Side-chain changes in a nanobody against ribonuclease VapC

The target is ribonuclease VapC from Cyanobacteriota: MLVADTNVLIELFQPTANAEAVQAVWASDQDWHLPGLWIPEFRHILLKYLRSGAILLDEALAILADANAQFAHRTISVNTCECLAIAHRHGFSSYVAEFVLLARQLGCPLLTFDRKLLQLFPDVALKPGS

The starting nanobody, numbered sequentially along its chain, is: QVQLQESGGGLVQAGDSLRLSCTTSGSILKFRTMGWFRQAPGEEREFGASILLFGRTKYADSVKGRFTISRDNAKNTVYLQMNSLKAEDTAVYYCAASKRYSLVREEYYDYWGQGTQVTVSS

Here is the predicted structure of the unmutated complex.
Amino acid sequence: MLVADTNVLIELFQPTANAEAVQAVWASDQDWHLPGLWIPEFRHILLKYLRSGAILLDEALAILADANAQFAHRTISVNTCECLAIAHRHGFSSYVAEFVLLARQLGCPLLTFDRKLLQLFPDVALKPGS
Amino acid sequence: QVQLQESGGGLVQAGDSLRLSCTTSGSILKFRTMGWFRQAPGEEREFGASILLFGRTKYADSVKGRFTISRDNAKNTVYLQMNSLKAEDTAVYYCAASKRYSLVREEYYDYWGQGTQVTVSS
């Protein structure tokens, strides 16, 4: 069981140089969970790929449909008061706090490429391939 | 270098069934899309079916309801089950793969097999 950051989840669908490390984790553990924030974040990442010409609209729509089919039922609510409290305490956005709080709530790793999260939350944050 | 190898082609009668296999030389999971294309004598190569990493499929109208694409990730293999075969299904069938989430567009498939002949006699 793990929580996946949106920047990890996207590698299953639109691979970069990081995709091999992410695919290895997926092959060993398909029990991934995400906070509700992943949906608008994922959609915005796809929009950036569309605008850059890296993908076509029908490809992006297929990716979004598959991501929803696979992960919408894996979406878990976090305590909104706790998100605000953690964000205030550490001086970062409440959006980032959702991923950290969910991982702590479930008692499992947060898989992320975000260097700041890896430094601030070494208790839960893990980089794919490390 | 990734290689795709088709098998299972042959001569059958109209109405028969046939199952094609396509095996990758490495992990099939590196591809986001696997597909089958076909080329009849004197015709352009045409899309038959495709399957995405998580199992979403697309079929050409000419084969929809008769053909089924499937994948076995543990065996690094994609299958094309062809039922109710007709004379017009006679073609060389090509397995293809893409690292993109591309369903139908031949130009986005960068990896191709050598093809396997399917001949349907009436």

All structures and binding effects here are computed predictions that only experiments could confirm.

The first variant, p.Arg32Met/p.Phe54Gln, scores far below the parent sequence, the best design so far. In the parent, Arg32 of CDR1 hydrogen-bonds to the backbone of target Glu11 and Leu12 and rests against Leu12 and Pro15. Phe54 of CDR2 lies against target Phe13, Trp26 and Gln70. Methionine cannot donate those bonds, and glutamine has no aromatic face. The variant cannot be placed reliably on the target, and either change could be responsible.

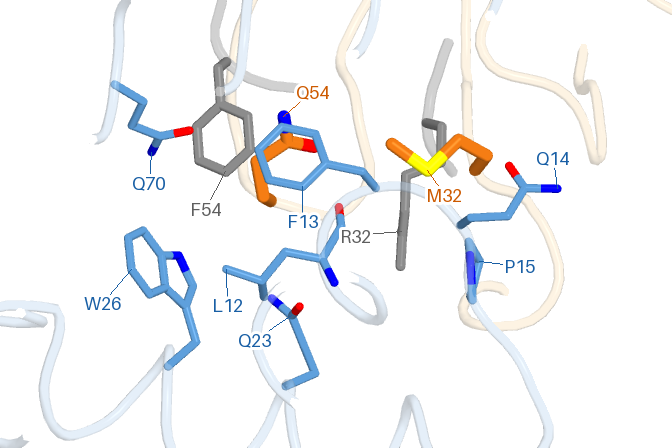
p.Arg32Met/p.Phe54Gln near target Leu12, Phe13, Pro15 and Trp26, with old side chains gray, new ones orange and target residues blue. The close-ups each come from a single predicted structure, whose polar contacts are dashed; the text counts only contacts that most of the models share.

With p.Leu29Ser/p.Tyr101Ser, the design scores far below the parent. Leu29 of CDR1 ordinarily meets target Gln23, while Tyr101 of CDR3 covers target Phe13, Ala62, Ile63 and Asp66 and hydrogen-bonds to Asp66. Two small serines probably leave much of that surface uncovered, and no dependable binding mode emerges.

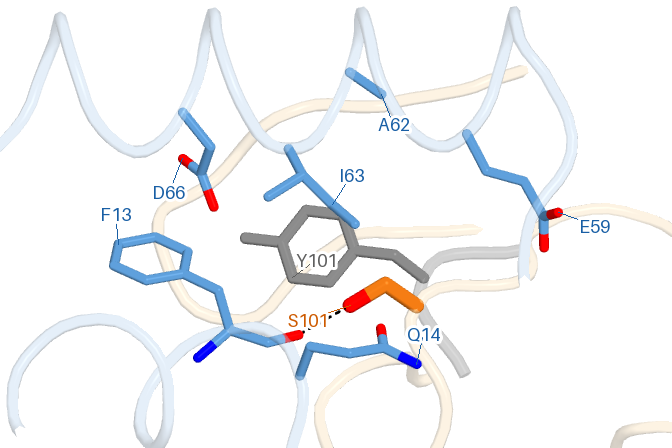
p.Tyr101Ser with target Phe13, Ala62, Ile63 and Asp66.

The single change p.Phe54Trp scores far below the parent. Tryptophan keeps the contacts with target Phe13, Trp26 and Gln70 and adds Asp66. Elsewhere, binder Arg100 gains a hydrogen bond to the backbone of target Ala54, while binder Arg32 loses touch with Pro15. These contacts hardly explain so large a drop, though the bigger ring may shift the fit.

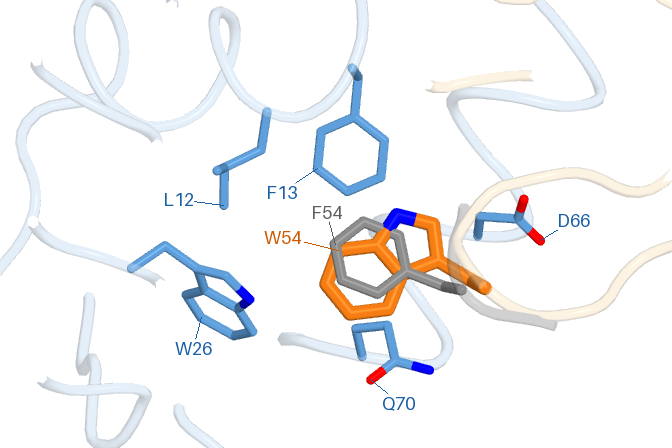
p.Phe54Trp with target Phe13, Trp26, Asp66 and Gln70.

At the same position, p.Phe54Leu scores far below the parent, leaving no trustworthy model of the complex. Leucine is hydrophobic but smaller and branched. Hydrophobicity alone therefore seems insufficient beside the rings of target Phe13 and Trp26, where shape probably matters too.

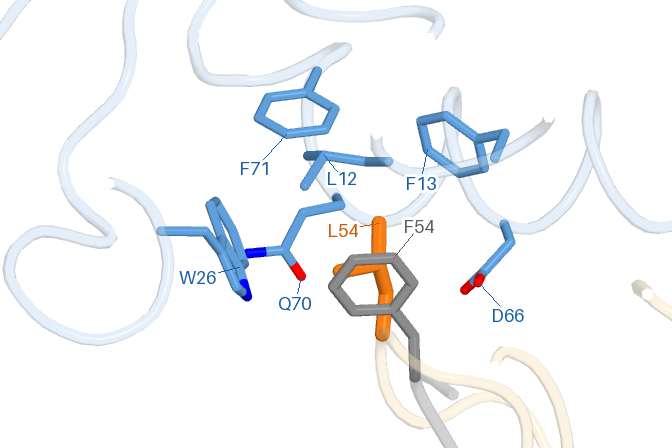
p.Phe54Leu with target Phe13, Trp26 and Gln70.

In CDR3, p.Arg100His scores plainly below the parent. Arginine forms a salt bridge with target Glu59, whereas the shorter, mostly neutral histidine only grazes target Pro15. Binder Arg105 also loses its salt bridge with target Asp58. This acidic stretch of target helix appears to favor long, positively charged partners.

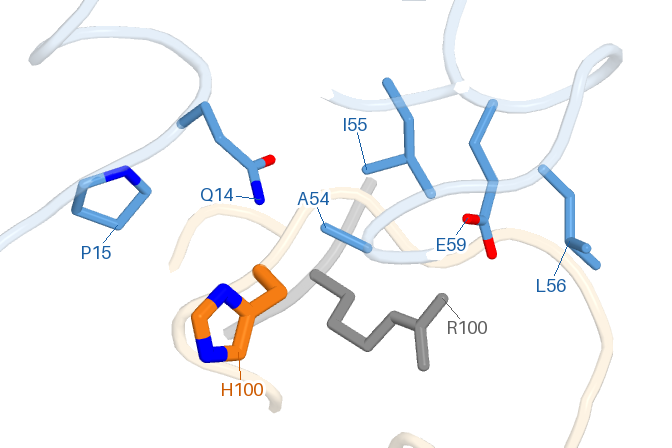
p.Arg100His with target Pro15, Ala54 and Glu59.

The pair p.Leu29Thr/p.Phe54Tyr scores far below the parent. Threonine shortens the side chain that meets target Gln23, and tyrosine adds a hydroxyl to the ring beside target Phe13 and Trp26. The predicted placement becomes uncertain, and this variant alone cannot separate the two effects.

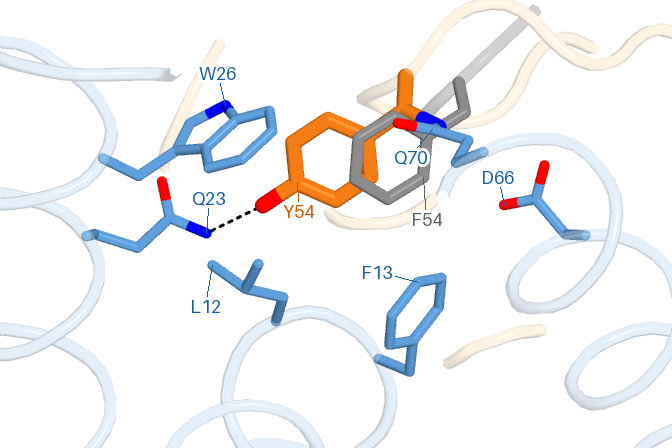
p.Phe54Tyr with target Phe13, Trp26 and Gln70.

Combining neighbors, p.Arg100Ile/p.Tyr101Phe scores far below the parent. Isoleucine removes the charge that pairs with target Glu59, and phenylalanine keeps the ring but lacks the hydroxyl for bonding to target Asp66. No reliable arrangement is found. Losing polar partners for two acidic residues is a plausible cause, although their separate costs are unknown.

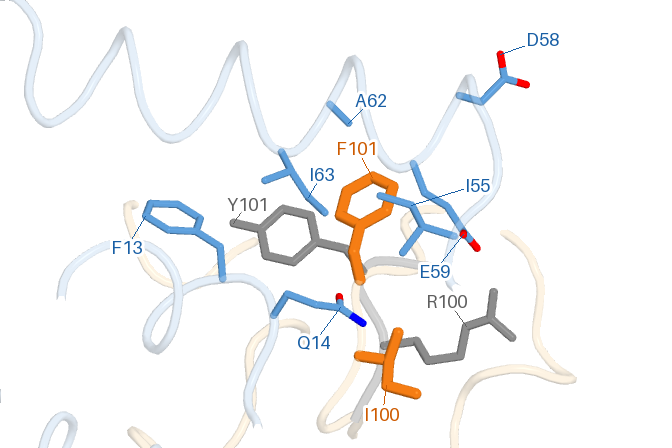
p.Arg100Ile/p.Tyr101Phe with target Phe13, Glu59, Ala62 and Ile63.

The variant p.Leu29Asp/p.Leu53Phe scores plainly above the parent. Asp29 retains only a faint contact with target Gln23. In CDR2, where Leu53 merely brushed target Leu12, Phe53 now lies against target Trp26. Binder Phe54 also reaches Asp66, and binder Leu103 settles against target Asp58 and Glu59, although Arg32 gives up its bond to Glu11. A second ring against Trp26 could explain the gain, but neither change is tested alone. Both enter the parent sequence.

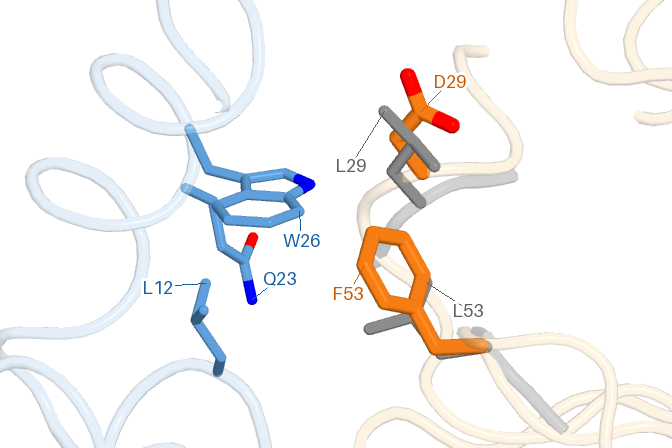
p.Leu29Asp/p.Leu53Phe with target Leu12, Gln23 and Trp26.

On this new background, p.Tyr108Glu scores about level with the parent, which is retained. Tyr108 of CDR3 leans on Leu56 in a target loop, while glutamate instead puts a negative charge near target Glu59. Both effects look unfavorable, so the contacts leave the tolerance unexplained.

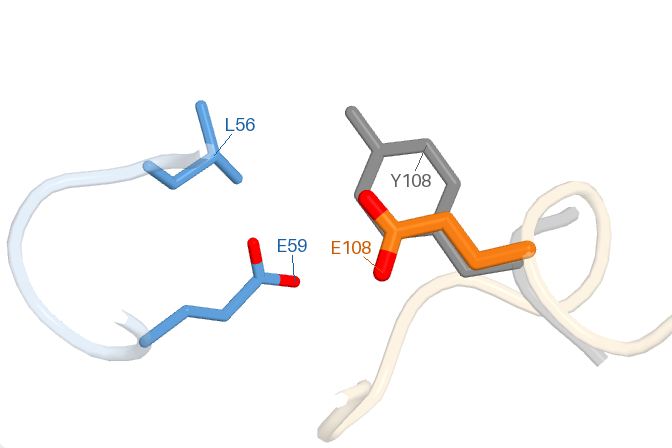
p.Tyr108Glu with target Leu56 and Glu59.

The CDR2 pair p.Leu52Phe/p.Phe53Leu scores far below the parent. Leu52 only skims target Ala62 and Asp66, and phenylalanine presses more fully on Ala62. Restoring Leu53 trades the Trp26 contact for a light touch on Leu12, and binder Arg32 recovers its bond to Glu11. The result is consistent with a useful ring at 53, but extra bulk at 52 could also be costly.

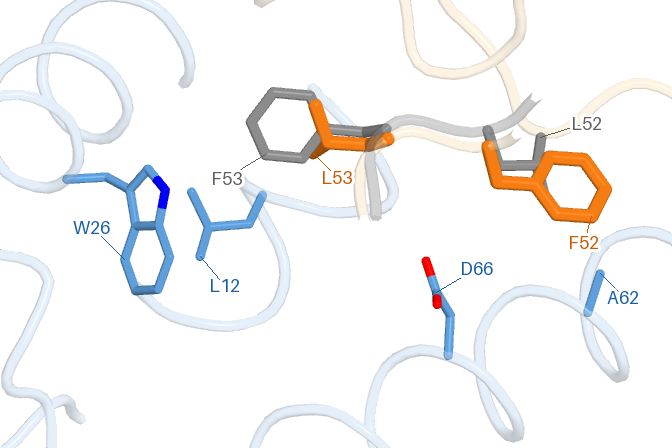
p.Leu52Phe/p.Phe53Leu with target Leu12, Trp26, Ala62 and Asp66.

Another pair, p.Leu52Trp/p.Leu103Gln, scores plainly below the parent. Trp52 makes fuller contact with target Ala62 and Asp66. In CDR3, Leu103 rests on target Asp58, Glu59 and Ala62, but glutamine only skirts Asp58 and Ala62. Binder Phe54 gains target Leu12 and Phe71, while Arg105 leaves target Leu56. The added contacts may reflect a shifted fit, and the loss cannot be assigned to either change.

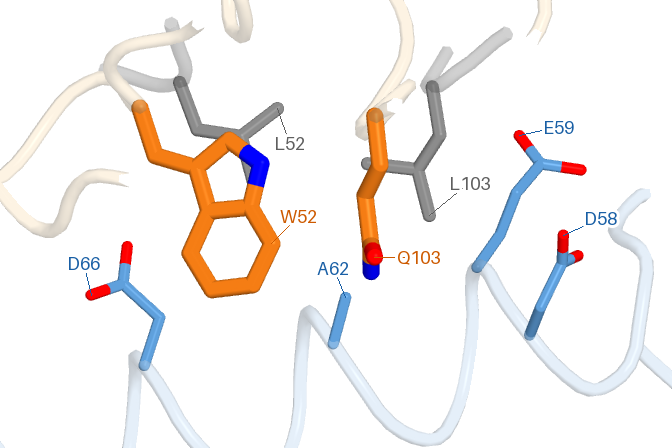
p.Leu52Trp/p.Leu103Gln with target Asp58, Glu59, Ala62 and Asp66.

Tested alone, p.Phe54Tyr scores far below the parent and yields no dependable complex. Only a hydroxyl is added to the ring that meets target Phe13, Trp26, Asp66 and Gln70, so that group may lack room or a bonding partner. With larger, smaller and more polar replacements all scoring poorly, the site appears to select closely for phenylalanine.

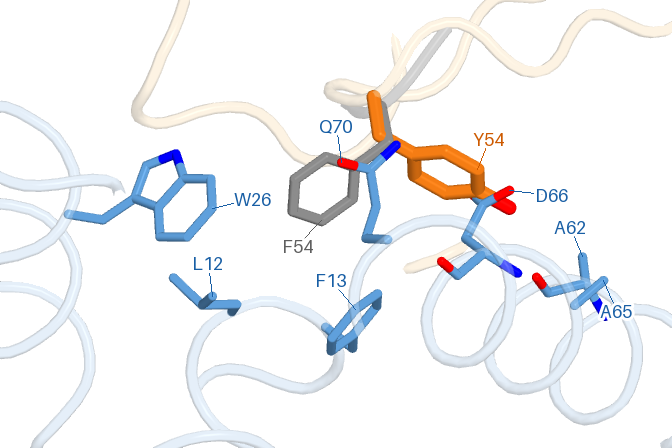
p.Phe54Tyr laid onto the earlier design's pose, with target Phe13, Trp26, Asp66 and Gln70.

For p.Leu103Met, the score is essentially that of the parent, so leucine stays. Methionine keeps none of leucine's steady contacts with target Asp58, Glu59 and Ala62. Meanwhile, binder Arg32 gains target Phe13, and binder Arg56 loses target Ala65. The contacts at 103 seem dispensable, at least with another hydrophobic residue there.

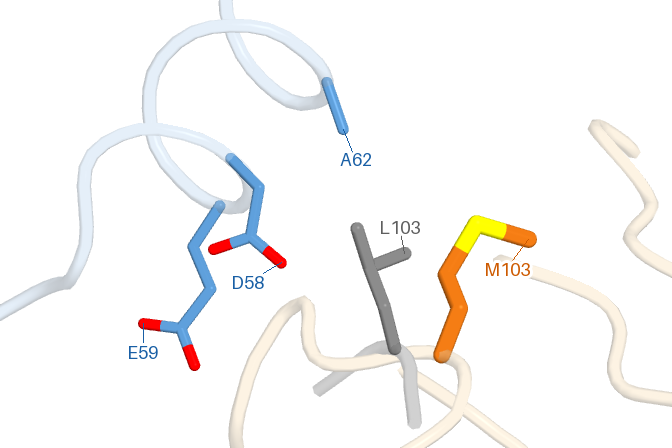
p.Leu103Met with target Asp58, Glu59 and Ala62.

The change p.Tyr101Ile scores far below the parent. Isoleucine meets target Glu59 and Ile63 but gives up Phe13, Ala62 and Asp66, including the hydrogen bond. Binder Phe54 gains target Leu12, while Tyr108 comes away from target Leu56. Together with the serine and phenylalanine variants, both confounded by second changes, this suggests that tyrosine suits the site by combining a broad ring with a hydroxyl.

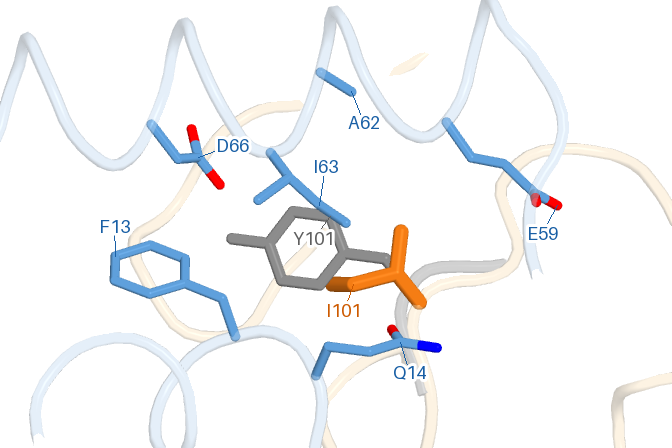
p.Tyr101Ile with target Phe13, Glu59, Ile63 and Asp66.

In CDR2, p.Lys58Tyr scores plainly above the parent. Lysine has no lasting target contact, tyrosine just brushes target Ala62, and binder Arg56 loses target Ala65. So little contact does not explain the gain, though a less flexible side chain might steady the edge of the interface. Tyr58 joins the parent sequence.

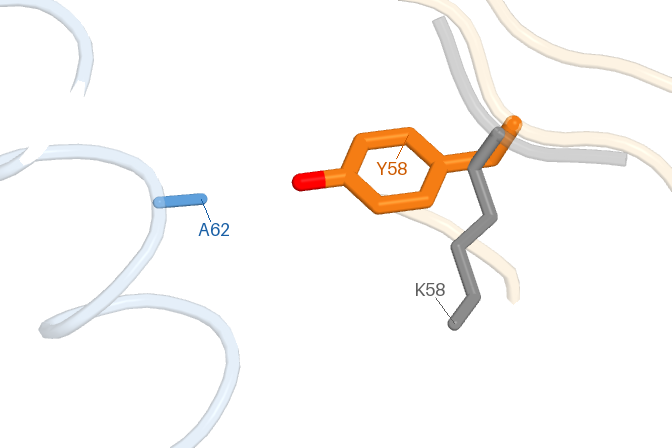
p.Lys58Tyr with target Ala62.

The variant p.Leu52Asp scores far below the parent, and its position on the target is unresolved. Leucine makes only light contact with target Ala62 and Asp66, but aspartate brings a negative charge toward a nonpolar methyl group and another acid. Repulsion or the cost of burying that charge could account for the drop.

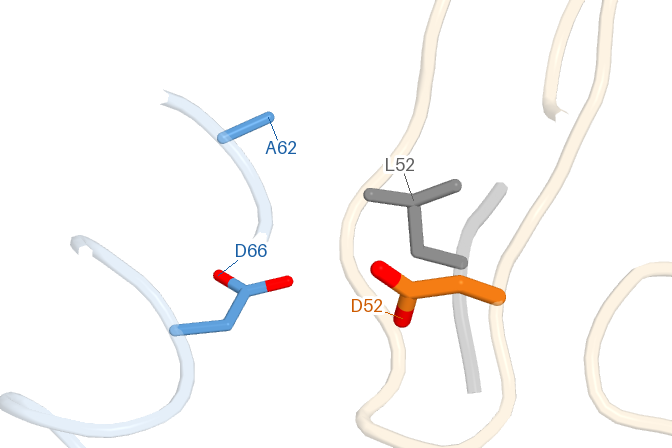
p.Leu52Asp with target Ala62 and Asp66.

Back in CDR3, p.Tyr108Asn scores plainly above the parent and is kept. It exchanges tyrosine's contact with target Leu56 for a hydrogen bond to target Glu59. Asparagine's neutral amide can donate a bond to that carboxylate, which may explain why it helps where glutamate made no clear difference.

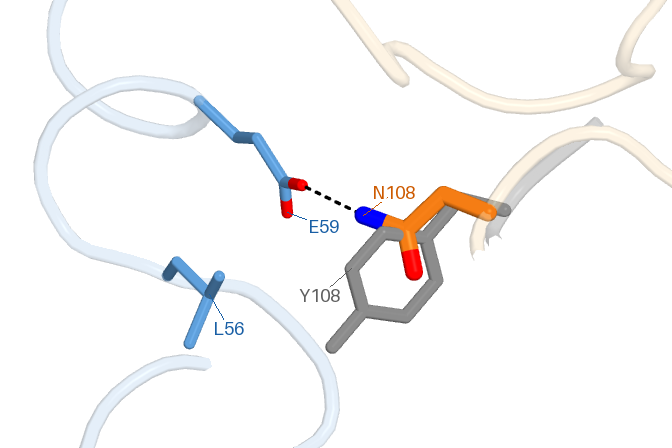
p.Tyr108Asn with target Leu56 and Glu59.

The best design overall carries p.Leu29Asp/p.Leu53Phe/p.Lys58Tyr/p.Tyr108Asn and scores far above the starting nanobody, with a confidently predicted interface. Its sequence is: QVQLQESGGGLVQAGDSLRLSCTTSGSIDKFRTMGWFRQAPGEEREFGASILFFGRTYYADSVKGRFTISRDNAKNTVYLQMNSLKAEDTAVYYCAASKRYSLVREENYDYWGQGTQVTVSS

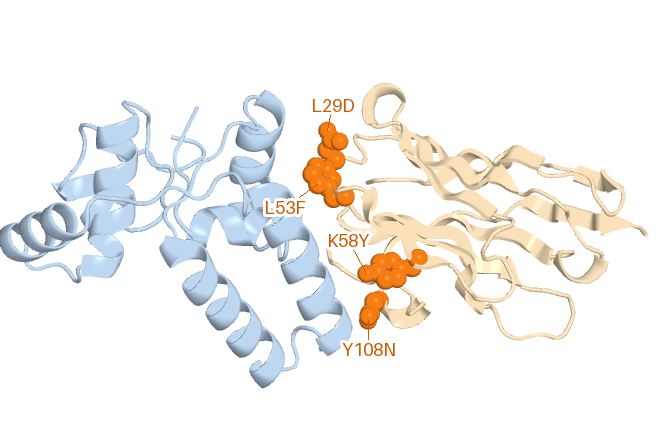
The final complex, with the target pale blue, the binder pale orange and side chains that differ from the start as orange spheres.

The predictions favor a binder that covers the target's helical surface around Phe13 and Trp26 with well-fitted rings. Binder position 54 calls for phenylalanine, and 101 for tyrosine, which spans Phe13, Ala62 and Ile63 while bonding to Asp66. Phe53 adds a ring against Trp26, although its benefit is not separated from that of Asp29. Tyr58 is favored for less evident reasons.

Around those rings, the models favor positive charges and hydrogen-bond donors. In the final design, binder Arg56 pairs with target Asp66, Arg105 pairs with target Asp58 and Glu59, and Asn108 bonds to Glu59. Binder Arg32 and Arg100 bond to the target backbone at Leu12 and Ala54, respectively, with Arg100 no longer bridging to Glu59. Position 103 accepts leucine or methionine.

The predictions argue against replacing Phe54 or Tyr101, putting histidine at 100, or placing an acid at 52. Large rings at 52 also fare poorly, though only in combination with other changes. What this target appears to reward is precise aromatic fit bordered by partners for its acidic side chains.